# Nanobody variants against phosphoheptose isomerase

The target is phosphoheptose isomerase from Candidatus Roizmanbacteria.

Target sequence (possibly one domain): MQLVEKQIHELGFIVKEKNDTRPWGVYFTFQINSLPAFINEFYHHLDIDTTTTSLSPKLLIIDPGHRLSWQYHNRRVNIWKVIAGEVAIPMNWTDREMPGLHYYPGEVVTIPSGMRHRLTALDTWAIIAEIWQHTDPHNLSNEEDIIRLSDDYGRAGTS

Starting nanobody, numbered sequentially: QVQLQESGGGLVQAGGSLRLSCAASGGTLFIFFMGWFRQAPGKEREFVAASEVSGDSTYYADSVRGRFTISRDNAKNTVYLEMNSLKPEDTAVYYCAALLEIDLGGDVERGALFWGQGTQVTVSS

The two are predicted to dock like this:
């Protein structure tokens, strides 16, 4: 993790929060003035609207064989880019979890608000760039907007 | 994305030498080690050697220590495996890997984020 943090600094991203208390791994959030550099590094080939939509940049680092909860959120869209590792991402509009498609470095996945989803790192570490695209500019999404339906770590029903 | 291209494999007699090369392209973000694994027919893939990208640390499997030497050319993003005193037991497909970490006490493959296509090394008796 220290080598990853050093490289984040070298890319010019200003860390707002590092959270290493999650059971699946670590995430970083960045100050909003890092957003242009973040988009240029990971999303440069996408037409992401930075002028009329509130955006929050994050980096997720998932331990091998670990996964996030089966979850949804109501006030944001997630735009995920796989930076490293193979991941599985089941998605469904209902609470029923089905086997997910596998995604590889360079691929982008958009998770609409309300869509049930889970992120699983397979045999190796996975590194995911994430943009939260907030859907209510007067009530921005946050970690409490997560609704967990099932969880390997006993967090189901929490945020 | 990161692409790894191996070269230098082939057929060699026991006691001979080969030099493998692996060039990385497409960026090096979150890659801190480069190295080699091999897979013999009917066996699981095993770690051979690795080198730290921005440091001097090198790592070897016990079966190759003293016979194989790993080195790097950072200007070319290339890692080399000098294989000497080759034995028929060294016959395998050799894979280059780019790694986030090296965990010799665990499953080293868990740190490997990108893989080359492999190059065949055959050591005849």
């Amino acid at each position: 993790m220290q080598l990853v943090e050093k490289q984040i600094h070298e890319l010019g991203f200003i860390v707002k929060e590092k959270n290493d208390t999650r059971p699946w791994g670590v995430y970083f959030t960045f100050q909003i003035n890092s957003l242009p550099a973040f988009i240029n590094e990971f999303y440069h080939h996408l037409d992401i609207d930075t002028t009329t939509t509130s955006l929050s940049p994050k980096l997720l680092i998932i331990d091998p064989g670990h996964r996030l909860s089966w979850q949804y959120h109501n006030r944001r869209v997630n735009i995920w880019k796989v930076i490293a590792g193979e991941v599985a991402i089941p998605m469904n509009w209902t609470d029923r979890e089905m086997p997910g498609l596998h995604y590889y470095p360079g691929e982008v996945v958009t998770i609409p608000s309300g869509m049930r989803h889970r992120l699983t790192a397979l045999d190796t570490w996975a590194i995911i760039a994430e943009i939260w695209q907030h859907t209510d500019p007067h009530n921005l999404s946050n970690e409490e907007d997560i609704i967990r339906l099932s969880d390997d770590y006993g967090r189901a029903g929490t945020s | 994305q990161v692409q790894l291209q191996e070269s230098g494999g082939g057929l060699v007699q026991a006691g001979g030498s080969l030099r493998l090369s692996c060039a990385a392209s497409g960026g090096t973000l979150f890659i801190f080690f480069m190295g080699w694994f091999r897979q013999a027919p009917g066996k699981e893939r095993e770690f051979v050697a690795a080198s730290e990208v921005s440091g001097d640390s090198t790592y070897y499997a016990d079966s190759v220590r003293g016979r194989f030497t790993i080195s790097r050319d950072n200007a070319k993003n290339t890692v080399y495996l000098e294989m000497n005193s080759l034995k028929p037991e060294d016959t395998a497909v050799y894979y280059c890997a780019a790694l986030l970490e090296i965990d010799l006490g665990g499953d080293v493959e868990r740190g490997a984020l990108f893989w080359g296509q492999g190059t065949q090394v055959t050591v005849s008796s």

All structures and binding changes here are computed, not measured.

## Variant 1

Is A112Y a gain-of-affinity substitution in the nanobody?

Prediction: No, affinity falls sharply. A112, in CDR3, only grazes target T124, and the variant has no reliable pose. Tyrosine may be too bulky here.

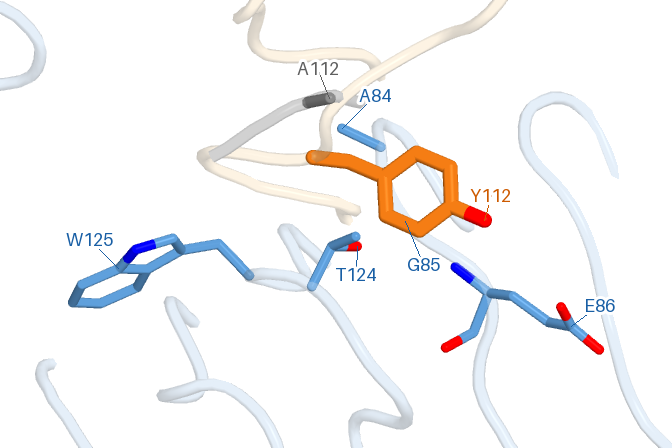
A112Y overlaid on the parent pose near T124 and W125, with old side chains gray, new ones orange and target residues blue. Only one of the repeated predictions is pictured each time, with dashes for its possible hydrogen bonds; the text counts only contacts that most of the models share.

## Variant 2

How does binding shift, if at all, with E109D?

Prediction: It hardly shifts, so the parent sequence stays. CDR3's E109 merely brushes target T124, and the shorter aspartate makes no lasting contact, suggesting a peripheral position.

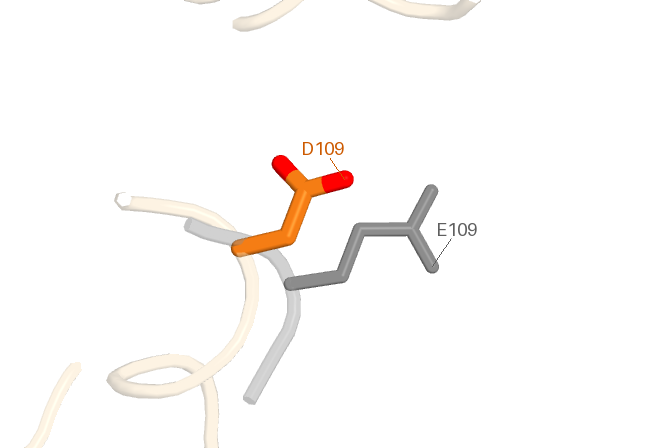
E109D, with no target residue near enough to draw.

## Variant 3

Would the binder bind better or worse after L29S, E101K and G111Y?

Prediction: Much worse, with no dependable pose. In the parent, CDR1's L29 rests against target Q7, L11 and F42, while CDR3's E101 hydrogen-bonds to target W125. G111 has no stable contact. Lost hydrophobic surface, reversed charge or added bulk could each be responsible.

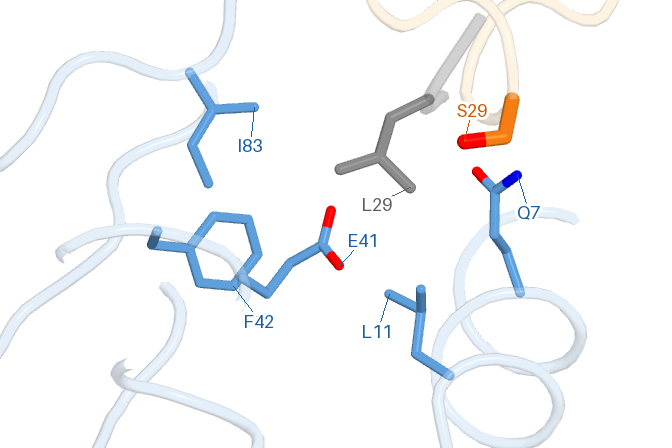
L29S overlaid on the parent pose near Q7, L11 and F42.

## Variant 4

Do F32E and L113S together raise affinity?

Prediction: No, they reduce it greatly, and the pose becomes uncertain. CDR1's F32 covers target L3 and V4, and CDR3's L113 meets target A84 and W125. Polar replacements probably suit these nonpolar surfaces poorly.

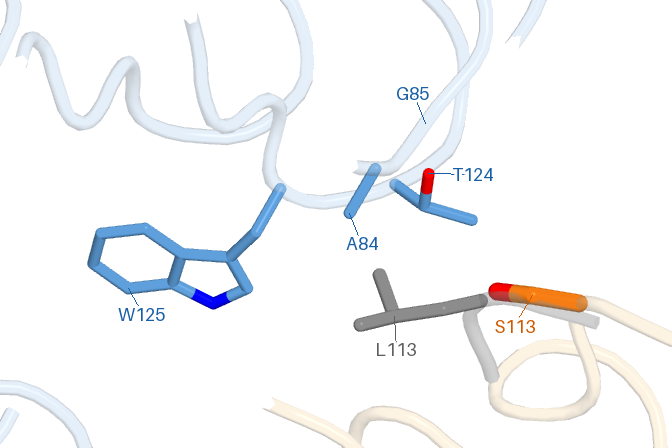
L113S near A84 and W125.

## Variant 5

How does binding respond to T28H, L29V and F32V?

Prediction: It shifts far downward, without a trustworthy pose. T28 only skims target Q7, but L29 and F32 lie against the target's first helix. Valine is hydrophobic yet may be too short, though the histidine could also contribute.

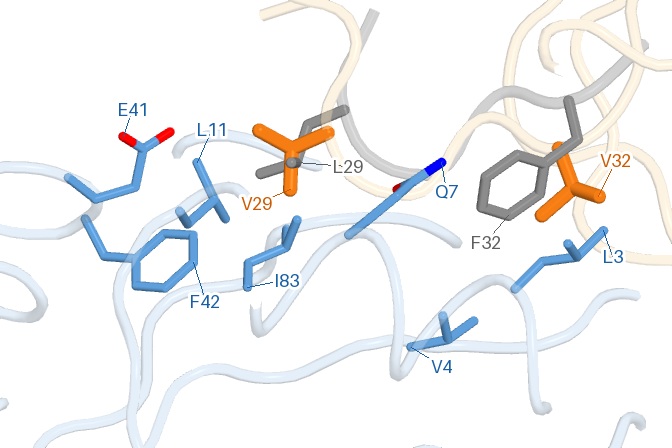
L29V and F32V near L3, V4, Q7 and L11.

## Variant 6

Is binding better or worse after R110K and L113I?

Prediction: Better, and this becomes the parent sequence. K110 keeps arginine's contact with target P64 and adds a backbone-to-backbone hydrogen bond with target W125. I113 keeps target A84 but leaves W125, while binder L100 moves from W125 to target V4 and I127. CDR3 seems to settle differently, and neither change can be credited alone.

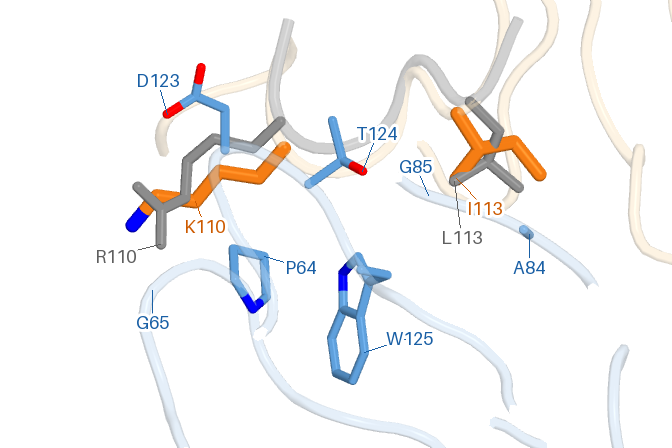
R110K and L113I near P64, A84 and W125.

## Variant 7

Is L100F a gain-of-affinity substitution?

Prediction: Yes, affinity improves greatly, and F100 is carried forward. Leucine at this CDR3 position reaches target V4 and I127. Phenylalanine keeps both and adds I61 and W125, so its broad ring probably fills this hydrophobic patch more completely. Binder F114 also picks up target A84.

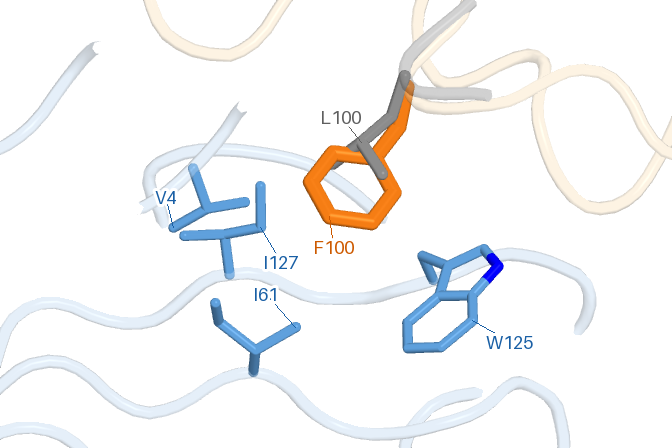
L100F among V4, I61, W125 and I127.

## Variant 8

Which way, if any, does binding move with L29I, F32P and F114W?

Prediction: Steeply downward, with no convincing pose. All three parent residues engage the target: L29 at Q7, L11, E41 and F42, F32 at L3, V4 and Q7, and CDR3's F114 at A84 and P105. Proline may distort CDR1, but the other two changes could also fit badly.

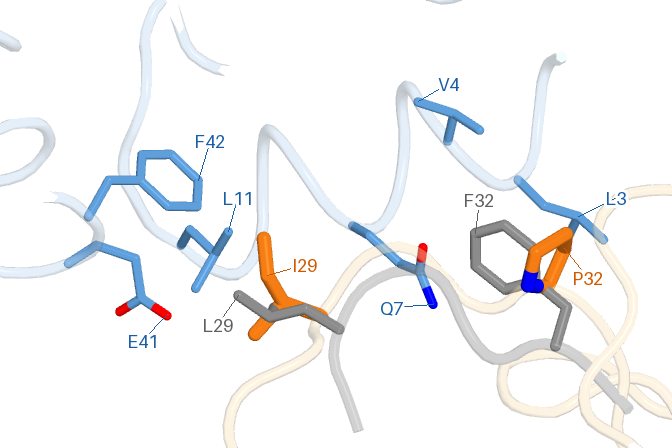
L29I and F32P near L3, V4, Q7 and L11.

## Variant 9

Would the binder bind better or worse after F32I?

Prediction: Much worse. F32 spans target L3, V4 and Q7, whereas isoleucine reaches only L3. Neighboring binder residues lose contacts too: L29 with E41, F30 with Q7 and F33 with L3. The ring apparently helps seat all of CDR1, which hydrophobicity alone does not achieve.

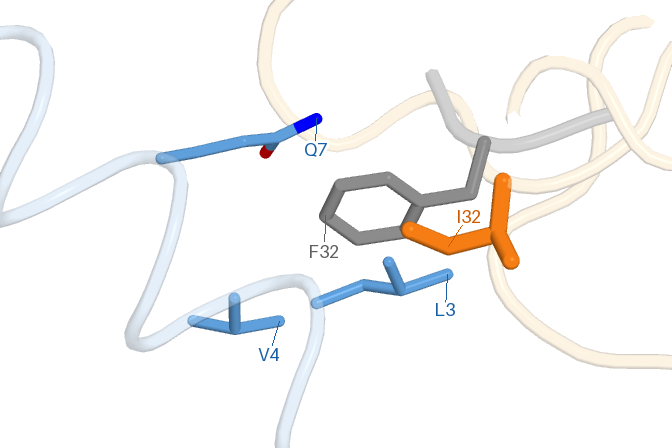
F32I beside L3, V4 and Q7.

## Variant 10

Do G111S, I113T and F114L increase affinity?

Prediction: No, it drops heavily. S111, like glycine, just grazes target W125. T113 keeps target A84 and adds W125 and a backbone hydrogen bond with G85. However, L114 loses phenylalanine's hold on target A84 and P105, binder K110 loses its backbone bond, and binder F32 leaves Q7. These losses seem to outweigh the additions.

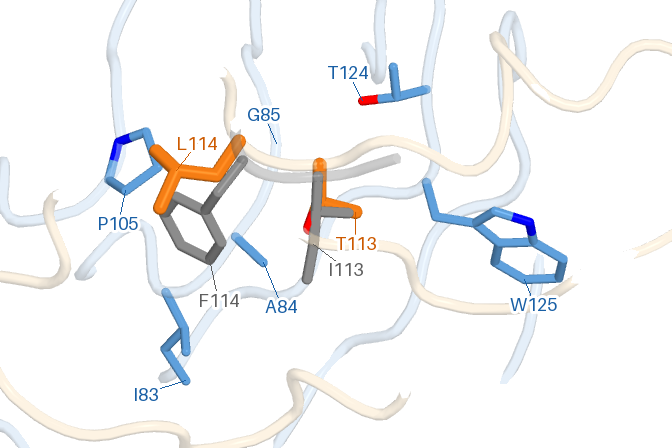
I113T and F114L near A84, G85, P105 and W125.

## Variant 11

How does binding shift, if at all, with F32K and F100I?

Prediction: It shifts far downward, and no pose is well supported. Both parent rings touch target V4. Lysine brings charge to a largely nonpolar surface, and isoleucine probably covers less of target I61, W125 and I127.

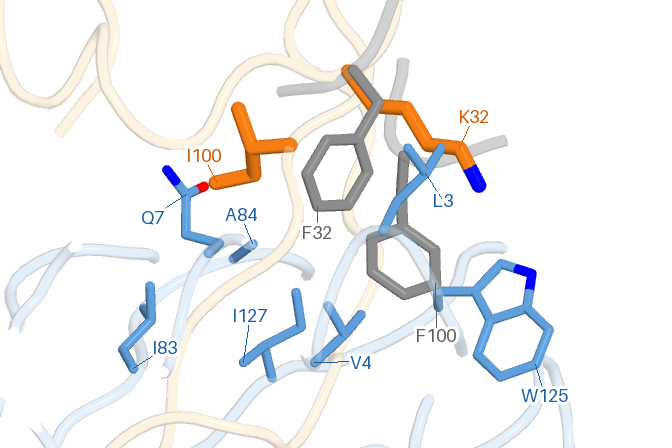
F100I and F32K overlaid on the parent pose near L3, V4, W125 and I127.

## Variant 12

Does the binder fare better or worse with F30V and K110R?

Prediction: Much worse, with an uncertain pose. CDR1's F30 sits against target Q7, L59, I83 and I127, and its backbone hydrogen-bonds to Q7. Valine likely leaves a gap. Restoring arginine may also cost position 110 its backbone bond with target W125.

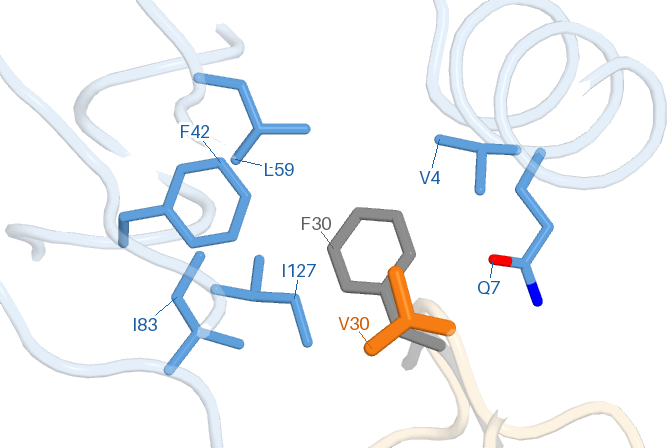
F30V near Q7, L59, I83 and I127.

## Variant 13

Are L29F and E101S a gain-of-affinity pair?

Prediction: No, affinity declines steeply. F29 retains target L11 and E41 but loses Q7 and F42, so a larger side chain need not touch more. S101 preserves the hydrogen bond to target W125 but not glutamate's packing against it. Either loss could matter.

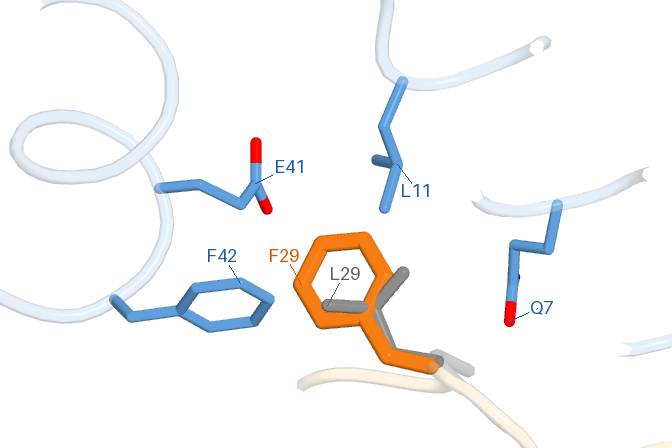
L29F near Q7, L11, E41 and F42.

## Variant 14

What happens to binding with L29V and F30K?

Prediction: It falls a long way, leaving no reliable pose. Valine shortens the side chain facing target L11 and F42. Lysine replaces a ring lying against target L59, I83 and I127, where a charge is probably unwelcome.

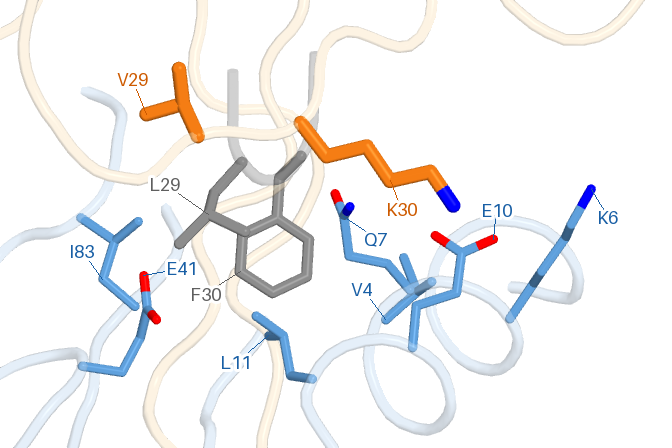
F30K and L29V overlaid on the parent pose near Q7, L11 and I83.

## Variant 15

Would binding be better or worse after F30H and I113L?

Prediction: Much worse, again without a dependable pose. Histidine keeps a ring at position 30 but is more polar, likely a poor match for target L59, I83 and I127. Leucine at 113, facing target A84, is compatible with the starting pose, so suspicion falls more on histidine.

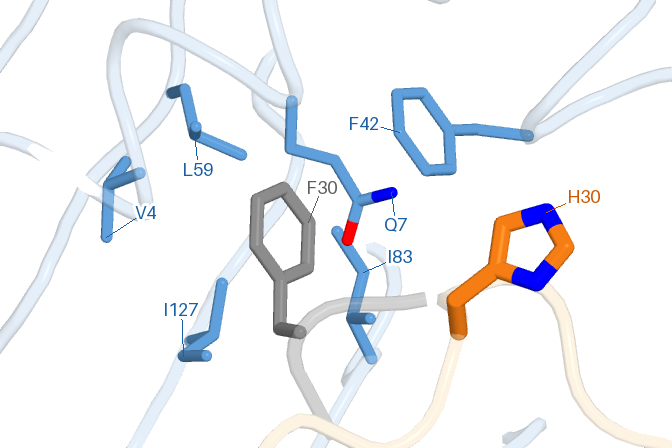
F30H near L59, I83 and I127.

## Variant 16

Do E101V, G111D and A112V raise affinity?

Prediction: Yes, affinity improves, and all three are kept. V101 still lies against target W125 but gives up glutamate's hydrogen bond. D111 now supplies one to W125, which glycine only brushed. V112, like alanine, grazes target T124. This exchange of roles may explain the gain, though no change is tested alone.

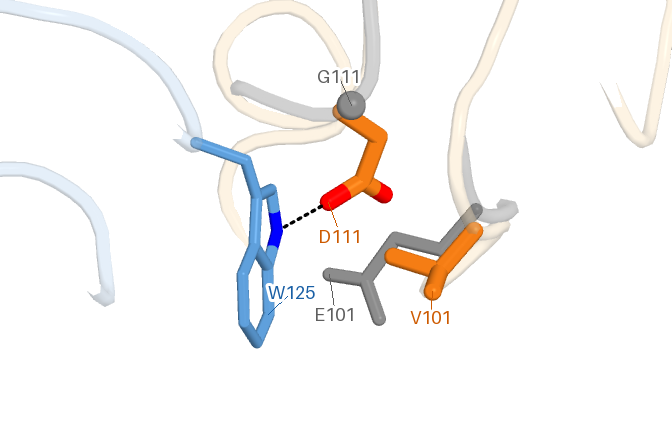
E101V and G111D beside W125.

## What the predictions favor

Variant 16 is the best design, with a confidently modelled interface and far better predicted binding than the start. It carries L100F, E101V, R110K, G111D, A112V and L113I.

Final sequence: QVQLQESGGGLVQAGGSLRLSCAASGGTLFIFFMGWFRQAPGKEREFVAASEVSGDSTYYADSVRGRFTISRDNAKNTVYLEMNSLKPEDTAVYYCAALFVIDLGGDVEKDVIFWGQGTQVTVSS

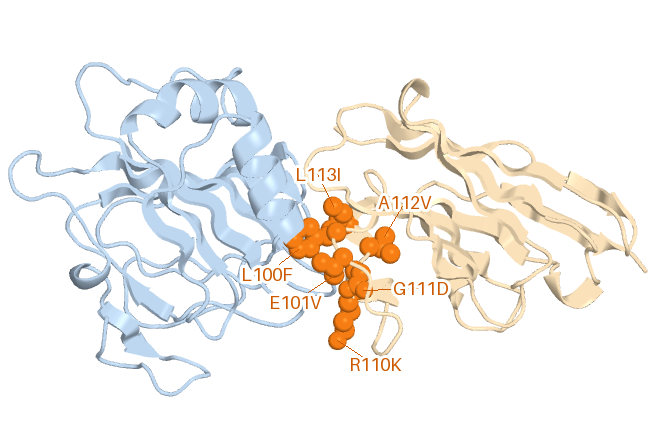
The final complex, with the target pale blue, the binder pale orange and changed side chains as orange spheres.

The predictions favor broad hydrophobic coverage of the target's first helix and nearby strands. In CDR1, that means L29 against target L11 and F42, F30 against L59, I83 and I127, and F32 against L3, V4 and Q7. In CDR3, F100 bridges target V4, I61, W125 and I127. Single changes support phenylalanine at 32 and 100, while the evidence for 29 and 30 comes from combinations.

Around target W125, the favored binder combines nonpolar contact from V101, a hydrogen bond from D111 and a backbone bond from K110, which also meets target P64. Binder I113 and F114 cover target A84 and P105.

The predictions argue against smaller, polar or charged replacements for the interface phenylalanines, against replacing L29, and against tyrosine at 112, where alanine and valine both fit.